Scientist: The target is a Group 1 truncated hemoglobin from an Oxalobacteraceae bacterium.

Target sequence: MRCFKQTTLRRWGRMLAAVALLAGCAATQSPATLYERLGGLPAITALVDKSVDRHVADPRTHHTFDGINLKALKASIVSQVCNASGGPCKYEGATMIEAHRELAITPLQFDVVIGHIRASLDELHVGAREQQELLQIILPMKPDIVGH

Starting minibinder: MMFLGYLLANALHQLERRRRRRGDRSRASRRLLRKGRSAMKQLRSYARSPDQDDPELRERVRRAVADAAREIDDYLA

Predicted complex (target, then binder):
């Protein structure tokens, strides 16, 4: 079954609930992306903002943020999450291996990042399914980040 | 320092891409590439150092990485 994502014909078919007469795939629309279900760019921006602010406030990590360009950091992470969740953004940064090579990132350091992300998702009342899907994108990055 | 590394790595990646795609071989872009790579080397050496808790070393490395990332970003803007 072949469907054209950006063709408008599908919008008409769904209104009438007519099934077989609509050339097979006209009544079906692709499932919403994780990006869309998270609430798009505003929601991702809020998530990143809260997660980064948690790191800034964390006694274990706050010293490393002195003089850092937080606006640039947040913008880069927003672009990465937007892209990875199926949104329209381009991620033009380094791979996770390239960005973390030889920094001796520990599993504990990675887990702190995950903890702040989980706490931010809860605080923003992100649904359990969307939280799990986002973490399933992020957690596989661990072998590219830790221990290199 | 993980996020500082992420910022500098992204700046370097974009500068290297500009140099490849646009043929930017200027003295300015070469100087910034060298500065960014030197700062990344300092960060990596710091990451393996037993002196990570030395506040003077930490501040010196932090500044080098932050300055390099900022200068590269300004150049690419």
């Amino acid at each position: 079954m072949r469907c054209f994502k950006q063709t408008t014909l599908r919008r008409w078919g769904r209104m009438l609930a007519a099934v077989a007469l609509l050339a097979g795939c006209a009544a079906t629309q692709s499932p919403a992306t994780l990006y869309e279900r998270l609430g798009g760019l505003p929601a991702i921006t809020a998530l990143v903002d809260k997660s980064v602010d948690r790191h800034v406030a964390d006694p274990r990590t706050h010293h490393t943020f002195d003089g850092i360009n937080l606006k640039a950091l947040k913008a880069s992470i927003v672009s990465q999450v937007c892209n990875a969740s199926g949104g329209p953004c381009k991620y033009e940064g380094a791979t996770m291996i390239e960005a973390h090579r030889e920094l001796a990132i520990t599993p504990l350091q990675f887990d702190v990042v995950i903890g702040h992300i989980r706490a931010s998702l809860d605080e923003l009342h992100v649904g359990a399914r969307e939280q799990q899907e986002l973490l399933q994108i992020i957690l596989p990055m661990k072998p590219d980040i830790v221990g290199h | 320092m993980m996020f500082l590394g992420y910022l500098l790595a992204n700046a370097l990646h974009q500068l290297e891409r500009r140099r490849r795609r646009r043929g930017d071989r200027s003295r300015a872009s070469r100087r910034l590439l060298r500065k960014g790579r030197s700062a990344m080397k300092q960060l990596r050496s710091y990451a393996r150092s037993p002196d990570q808790d030395d506040p003077e070393l930490r501040e010196r490395v932090r500044r080098a990485v932050a300055d390099a990332a900022r200068e590269i970003d300004d150049y690419l803007a």

All structures and effects on binding described here are computed predictions, not laboratory measurements.

The first design changes the binder's Y to F at position 6, L to M at 43 and R to K at 48. What happens?

Colleague: Predicted affinity decreases sharply. Y6, on the binder's first helix, originally lies against target L73, I77 and M96 and hydrogen-bonds to S76 and Q80. On the second helix, L43 meets target L103 and R48 pairs with target E102. Losing the tyrosine hydroxyl may matter, but the changes come together and yield no reliable bound structure.

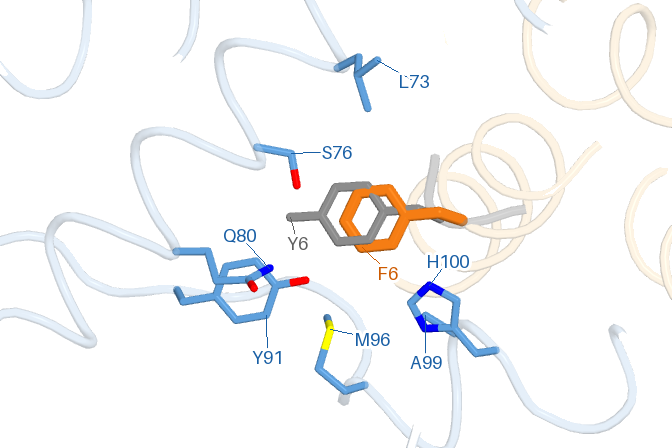
Y to F at position 6, with the old side chain gray, the new one orange, and target residues including S76, Q80 and M96 blue. Only one of the repeated predictions is pictured each time, with dashes for its possible hydrogen bonds; only those that persist from model to model count as bonds in the text.

Scientist: What about M to L at position 2, Y to W at 6 and Q to N at 14?

Colleague: That is computed to be strongly unfavorable, and the binder's placement becomes uncertain. Binder M2 normally rests against target H100 and I105, while Q14 only grazes target E92. Branched leucine or bulky tryptophan may fit poorly where the original residues sit.

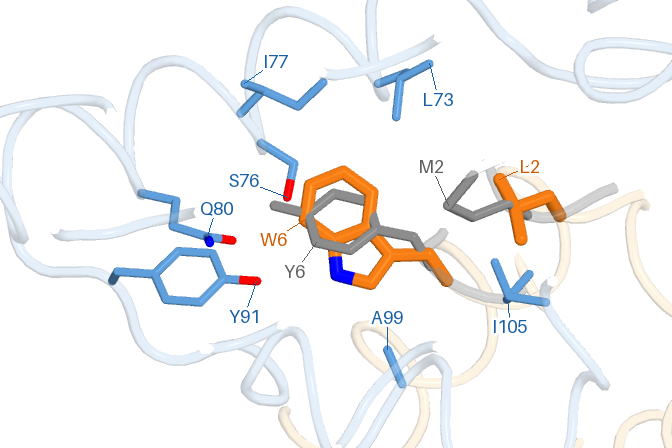
Y to W at position 6 and M to L at 2, with target L73, Q80 and I105.

Scientist: And M to L at position 2 with R to Y at 48?

Colleague: The pair is predicted to be highly deleterious. No dependable complex emerges, but leucine lacks methionine's flexible reach, and tyrosine cannot replace the salt bridge to target E102. Either could be responsible.

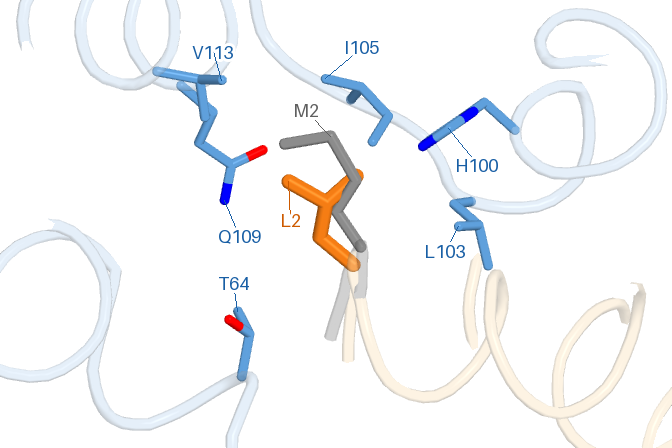
M to L at position 2, with target H100, I105 and V113.

Scientist: Suppose we change Y to E at position 6, L to M at 7 and A to L at 47?

Colleague: Predicted affinity decreases greatly, leaving no clear binding arrangement. Binder L7 ordinarily contacts target I68, A72 and L73, and A47 meets target L103. Glutamate at 6 would bring a charge into largely nonpolar surroundings, while leucine at 47 might crowd its neighbor.

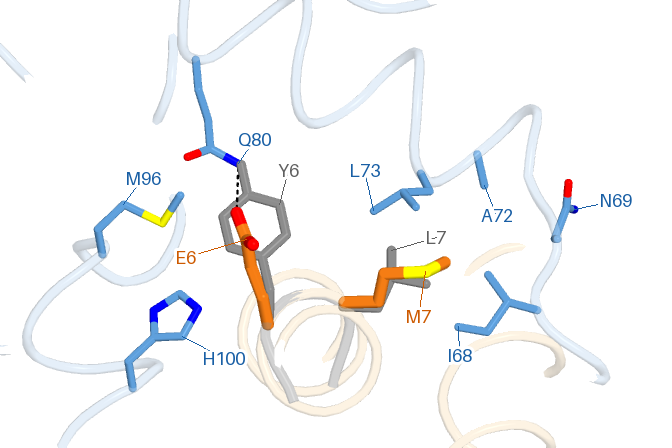
Y to E at position 6 and L to M at 7, with target I68, L73 and M96.

Scientist: How do Q to L at position 14 and E to Y at 16 fare?

Colleague: They are computed to be very unfavorable, and the binder cannot be placed reliably. The original contacts don't explain this: binder Q14 hardly reaches target E92, and E16 sits near the similarly charged target E98.

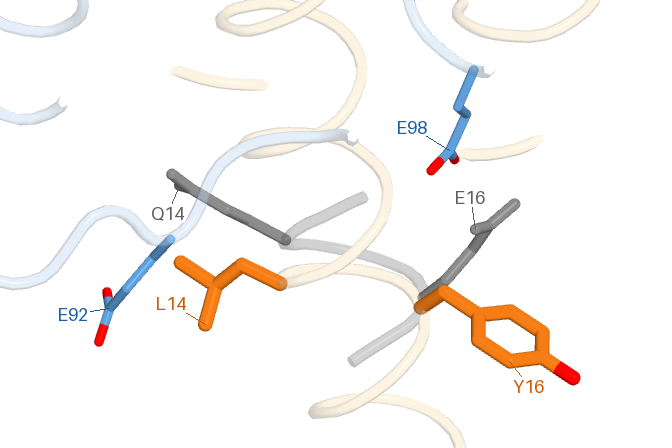
Q to L at position 14 and E to Y at 16, overlaid on the earlier pose with target E92 and E98.

Scientist: What of F to L at position 3, Y to F at 6 and L to F at 7?

Colleague: This design is predicted to be strongly deleterious, with no trustworthy docking. Binder F3 starts against target H55, F65 and L73, and binder Y6 and L7 share that same leucine. All three replacements are hydrophobic, so shape or the missing hydroxyl probably matters.

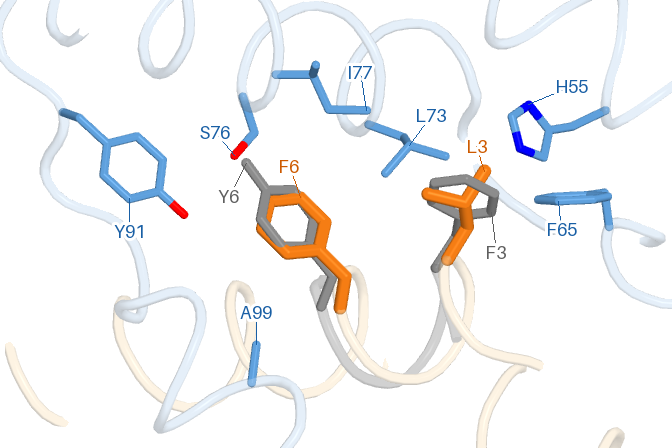
Y to F at position 6 and F to L at 3, with target H55, F65 and L73.

Scientist: Take L to W at position 7, with R to H at both 44 and 48?

Colleague: Predicted affinity decreases steeply, and the bound geometry is unresolved. Binder R44 originally hydrogen-bonds to the backbone of target R101 and lies against E102. Shorter, mostly neutral histidines may lose that bond and the salt bridge from binder R48, while tryptophan may overfill the space beside target I68.

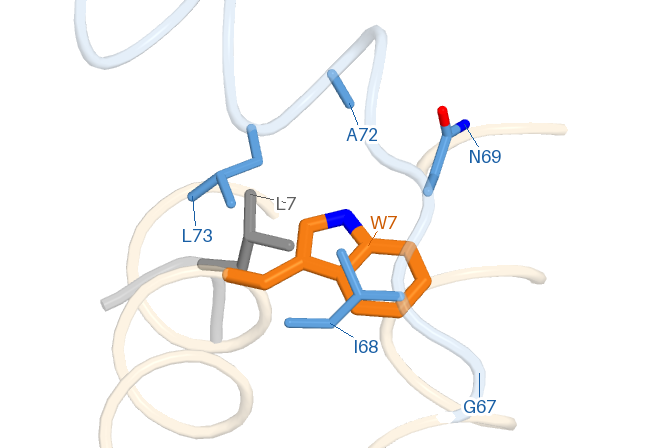
L to W at position 7, with target I68, A72 and L73.

Scientist: What follows from R to E at position 17, E to D at 59 and R to D at 70?

Colleague: The combination is computed to be highly unfavorable, so the starting sequence remains the working design. Binder R17 forms a salt bridge with target E92, which glutamate might repel. The other two positions, on the third helix, have no persistent target contacts, and there is no credible new complex to inspect.

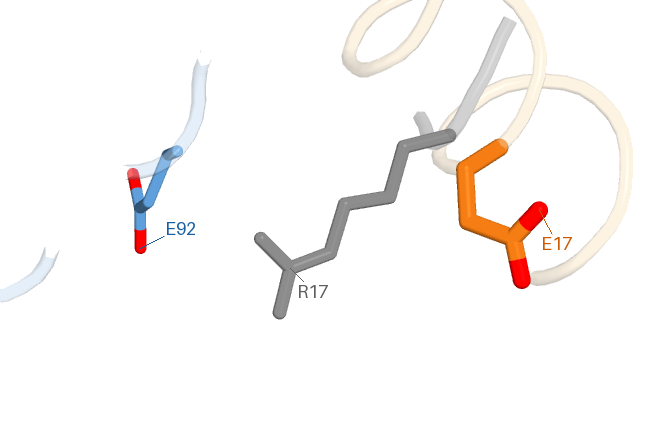
R to E at position 17, overlaid on the earlier pose with target E92.

Scientist: How about L to I at position 12 and R to F at 58?

Colleague: Predicted affinity increases, and this becomes the working design. On the third helix, R58 only brushes target H63, whereas F58 rests against both H63 and T64. The ring's broad surface plausibly improves packing. Binder position 12 makes no lasting target contact with either residue, though an indirect contribution is possible.

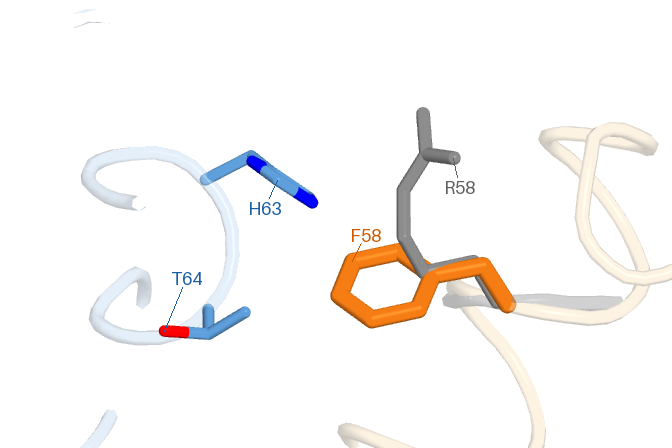
R to F at position 58, with target H63 and T64.

Scientist: From there, what about H to E at position 13, L to A at 32 and R to D at 70?

Colleague: These are predicted to be beneficial, and all three carry forward. Binder E13 lies against target G93 and A94 as histidine does, A32 stays off the interface, and D70 now grazes target N69. Elsewhere, binder M2 gains contact with target F110, while R17 loses its salt bridge to target E92. The contacts don't identify which change helps.

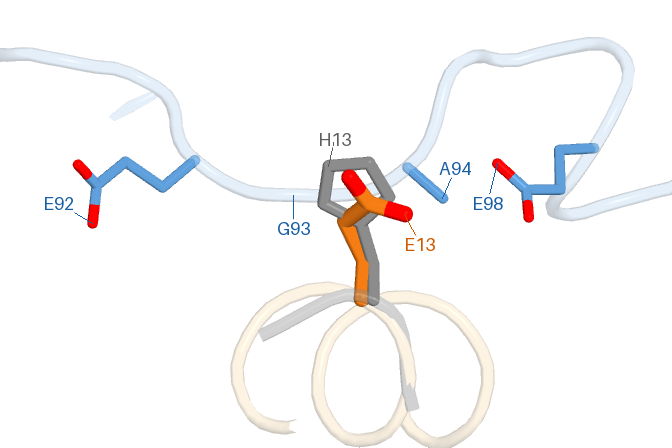
H to E at position 13, with target E92, G93, A94 and E98.

Scientist: And A to I at position 9 with E to F at 13?

Colleague: Predicted affinity decreases markedly, with no well-defined complex. In the working design, A9 faces target A99 and E13 lies along target G93 and A94. Bulkier side chains may keep the first helix from approaching these small residues closely.

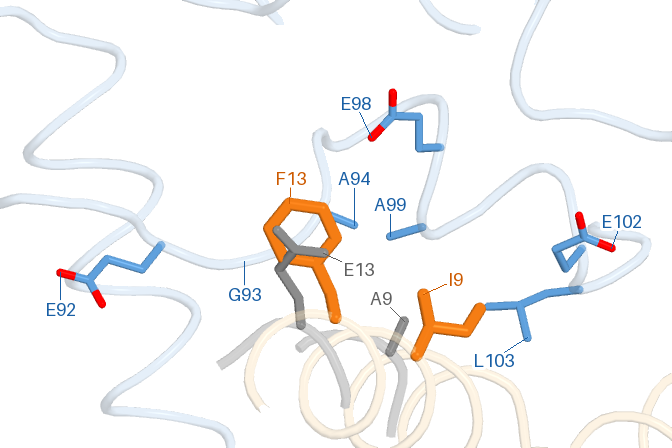
E to F at position 13 and A to I at 9, with target G93, A94 and A99.

Scientist: What if we change A to K at position 9, R to K at 44 and A to K at 47?

Colleague: That is computed to be severely unfavorable, and the binder's position is uncertain. The alanines face nonpolar target A99 and L103, probably poor places for long, charged side chains. Lysine at 44 keeps the charge but may not reproduce arginine's hydrogen bonds to the backbone of target E98 and R101.

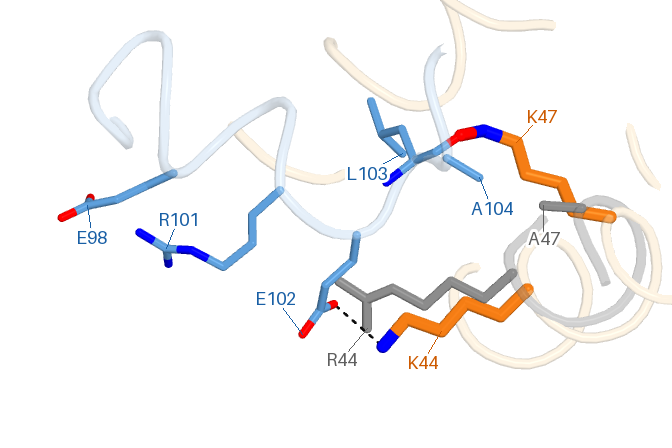
R to K at position 44 and A to K at 47, with target E98, R101, E102 and L103.

Scientist: How does the design respond to M to Q at position 2, E to K at 13 and F to K at 58?

Colleague: The set is predicted to be very deleterious and gives no convincing bound structure. Binder M2 sits among target H100, I105, F110, V113 and I145, a mostly hydrophobic pocket that polar glutamine probably suits poorly. The ring at binder position 58 also disappears and the charge at 13 reverses, so the cause isn't isolated.

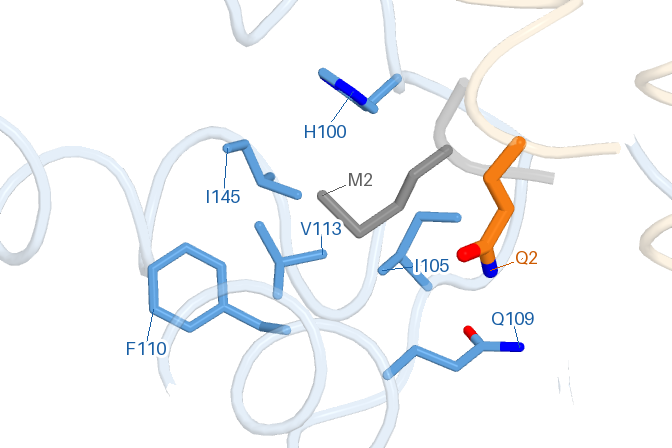
M to Q at position 2, overlaid on the earlier pose with target I105, F110, V113 and I145.

Scientist: What about Q to R at position 52, E to D at 59 and D to F at 73?

Colleague: Together they are computed to be favorable, and they join the working design. On the third helix, D73 only skims target N69 and A72, whereas F73 settles against that alanine. A nonpolar ring plausibly suits its methyl group better than a carboxylate does. Binder positions 52, in a loop, and 59 make no consistent target contact before or after, but may contribute.

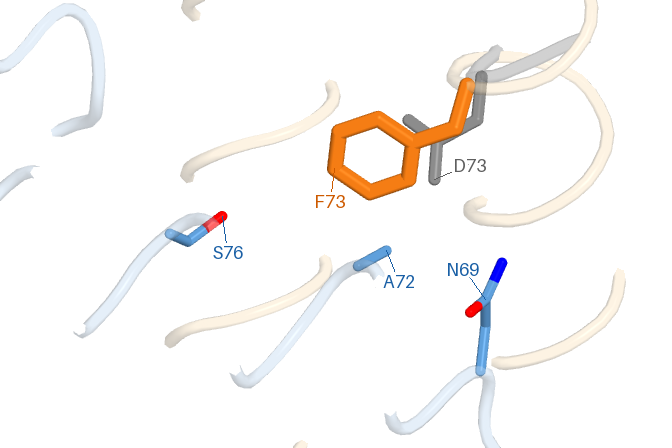
D to F at position 73, with target N69, A72 and S76.

Scientist: And F to L at position 3, E to K at 13 and R to Q at 17?

Colleague: This is predicted to be roughly neutral, so the working design stays. Binder L3 keeps target H55, F65 and L73 but loses V113. Binder K13 adds a salt bridge to target E98, while R44 loses its bonds to that residue. Binder Q17 and L7 lose target E92 and I68 respectively, and the M2 backbone gains a hydrogen bond to target H100. Gains and losses may cancel.

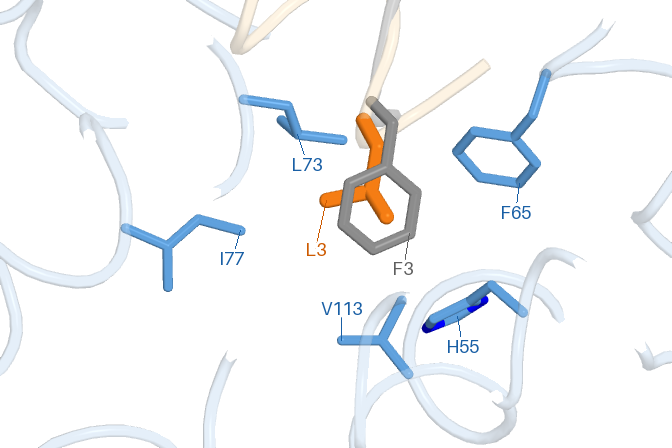
F to L at position 3, with target H55, F65, L73 and V113.

Scientist: What comes of Y to H at position 6, R to K at 17 and R to W at 44?

Colleague: Predicted affinity decreases substantially. Binder H6 still reaches target S76 and I77 but loses L73, M96 and the hydrogen bond to Q80, suggesting it underfills the site. Binder N10 trades its bonds to target Y91 and A94 for one to S76. Meanwhile, W44 gives up arginine's bonds to target E98, and K17 scarcely reaches target E92.

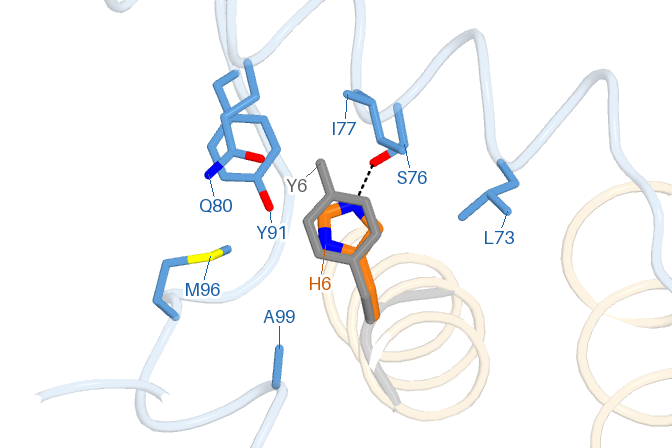
Y to H at position 6, with target L73, S76, I77, Q80 and M96.

Scientist: Suppose we change L to K at position 4, L to A at 7 and F to N at 73?

Colleague: Those are computed to be strongly unfavorable. Binder K4 retains contact with target T64 and I68 and adds a hydrogen bond to the D66 backbone. However, A7 and N73 make only glancing contacts with the target's I68, A72 and L73 patch, and binder M1, M2 and F58 also lose some packing. Lost nonpolar contact probably outweighs the new bond.

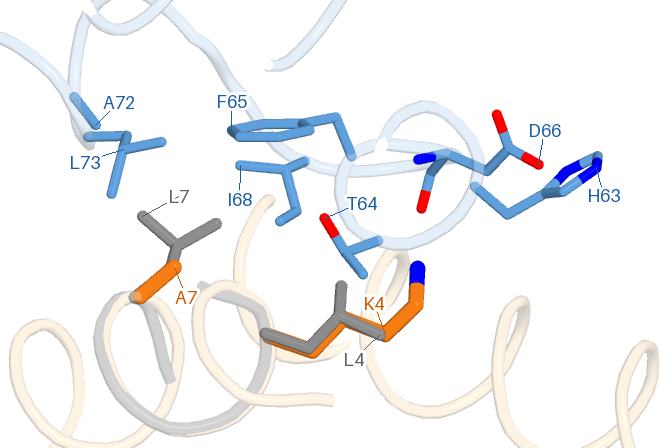
L to K at position 4 and L to A at 7, with target D66, I68, A72 and L73.

Scientist: How about Y to I at position 6, N to Y at 10 and R to Q at 62?

Colleague: They are predicted to be highly deleterious, leaving no reliable complex. All three original residues hydrogen-bond to the target: Y6 to Q80 and the S76 backbone, N10 to Y91 and the A94 backbone, and R62 to the H63 and D66 backbones. The replacements may disrupt several of these links at once.

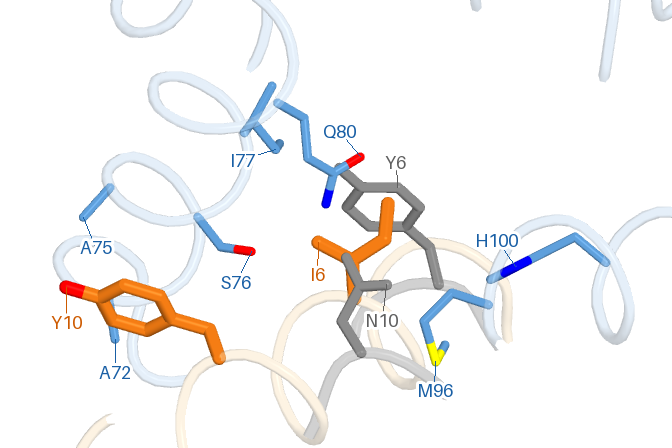
Y to I at position 6 and N to Y at 10, with target S76, I77, Q80 and M96.

Scientist: Which design is best overall?

Colleague: The working design, whose predicted affinity is far above the start's and whose interface is modelled with confidence. It carries I12, E13, A32, R52, F58, D59, D70 and F73.

Final sequence: MMFLGYLLANAIEQLERRRRRRGDRSRASRRALRKGRSAMKQLRSYARSPDRDDPELFDRVRRAVADAADEIFDYLA

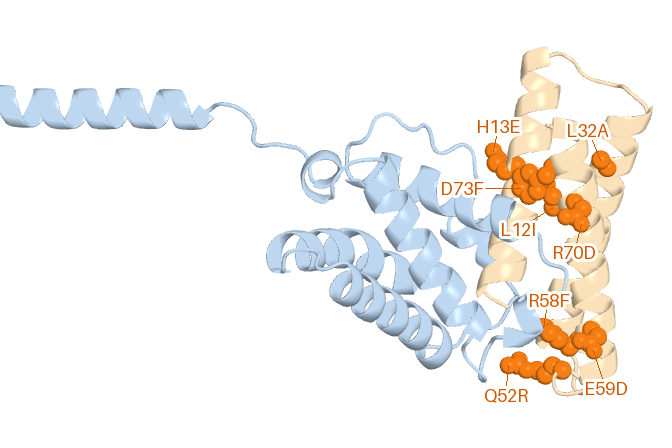
The final complex, with the target pale blue, the binder pale orange and side chains that differ from the start as orange spheres.

Scientist: So what does this target want from a binder?

Colleague: The predictions favor a closely fitted first helix, though each preference is inferred from grouped changes. That means flexible, nonpolar M2 in the pocket around target F110, hydrophobic residues at binder positions 3, 4 and 7, and a small residue at 9. Binder Y6 supplies both packing and hydrogen bonds, with N10 extending the polar contacts.

On the second helix, they favor nonpolar L43 and small A47 against target L103, with arginines at 44 and 48 near target E98 and E102. On the third, they favor R62 for bonds to the target backbone, and rings at 58 and 73 against target H63, T64 and A72.

Binder positions 3, 13 and 17 appear to allow some variation. The predictions argue against replacing M2 or Y6, shrinking L7, enlarging A9 or A47, or putting charges against the target's nonpolar patches.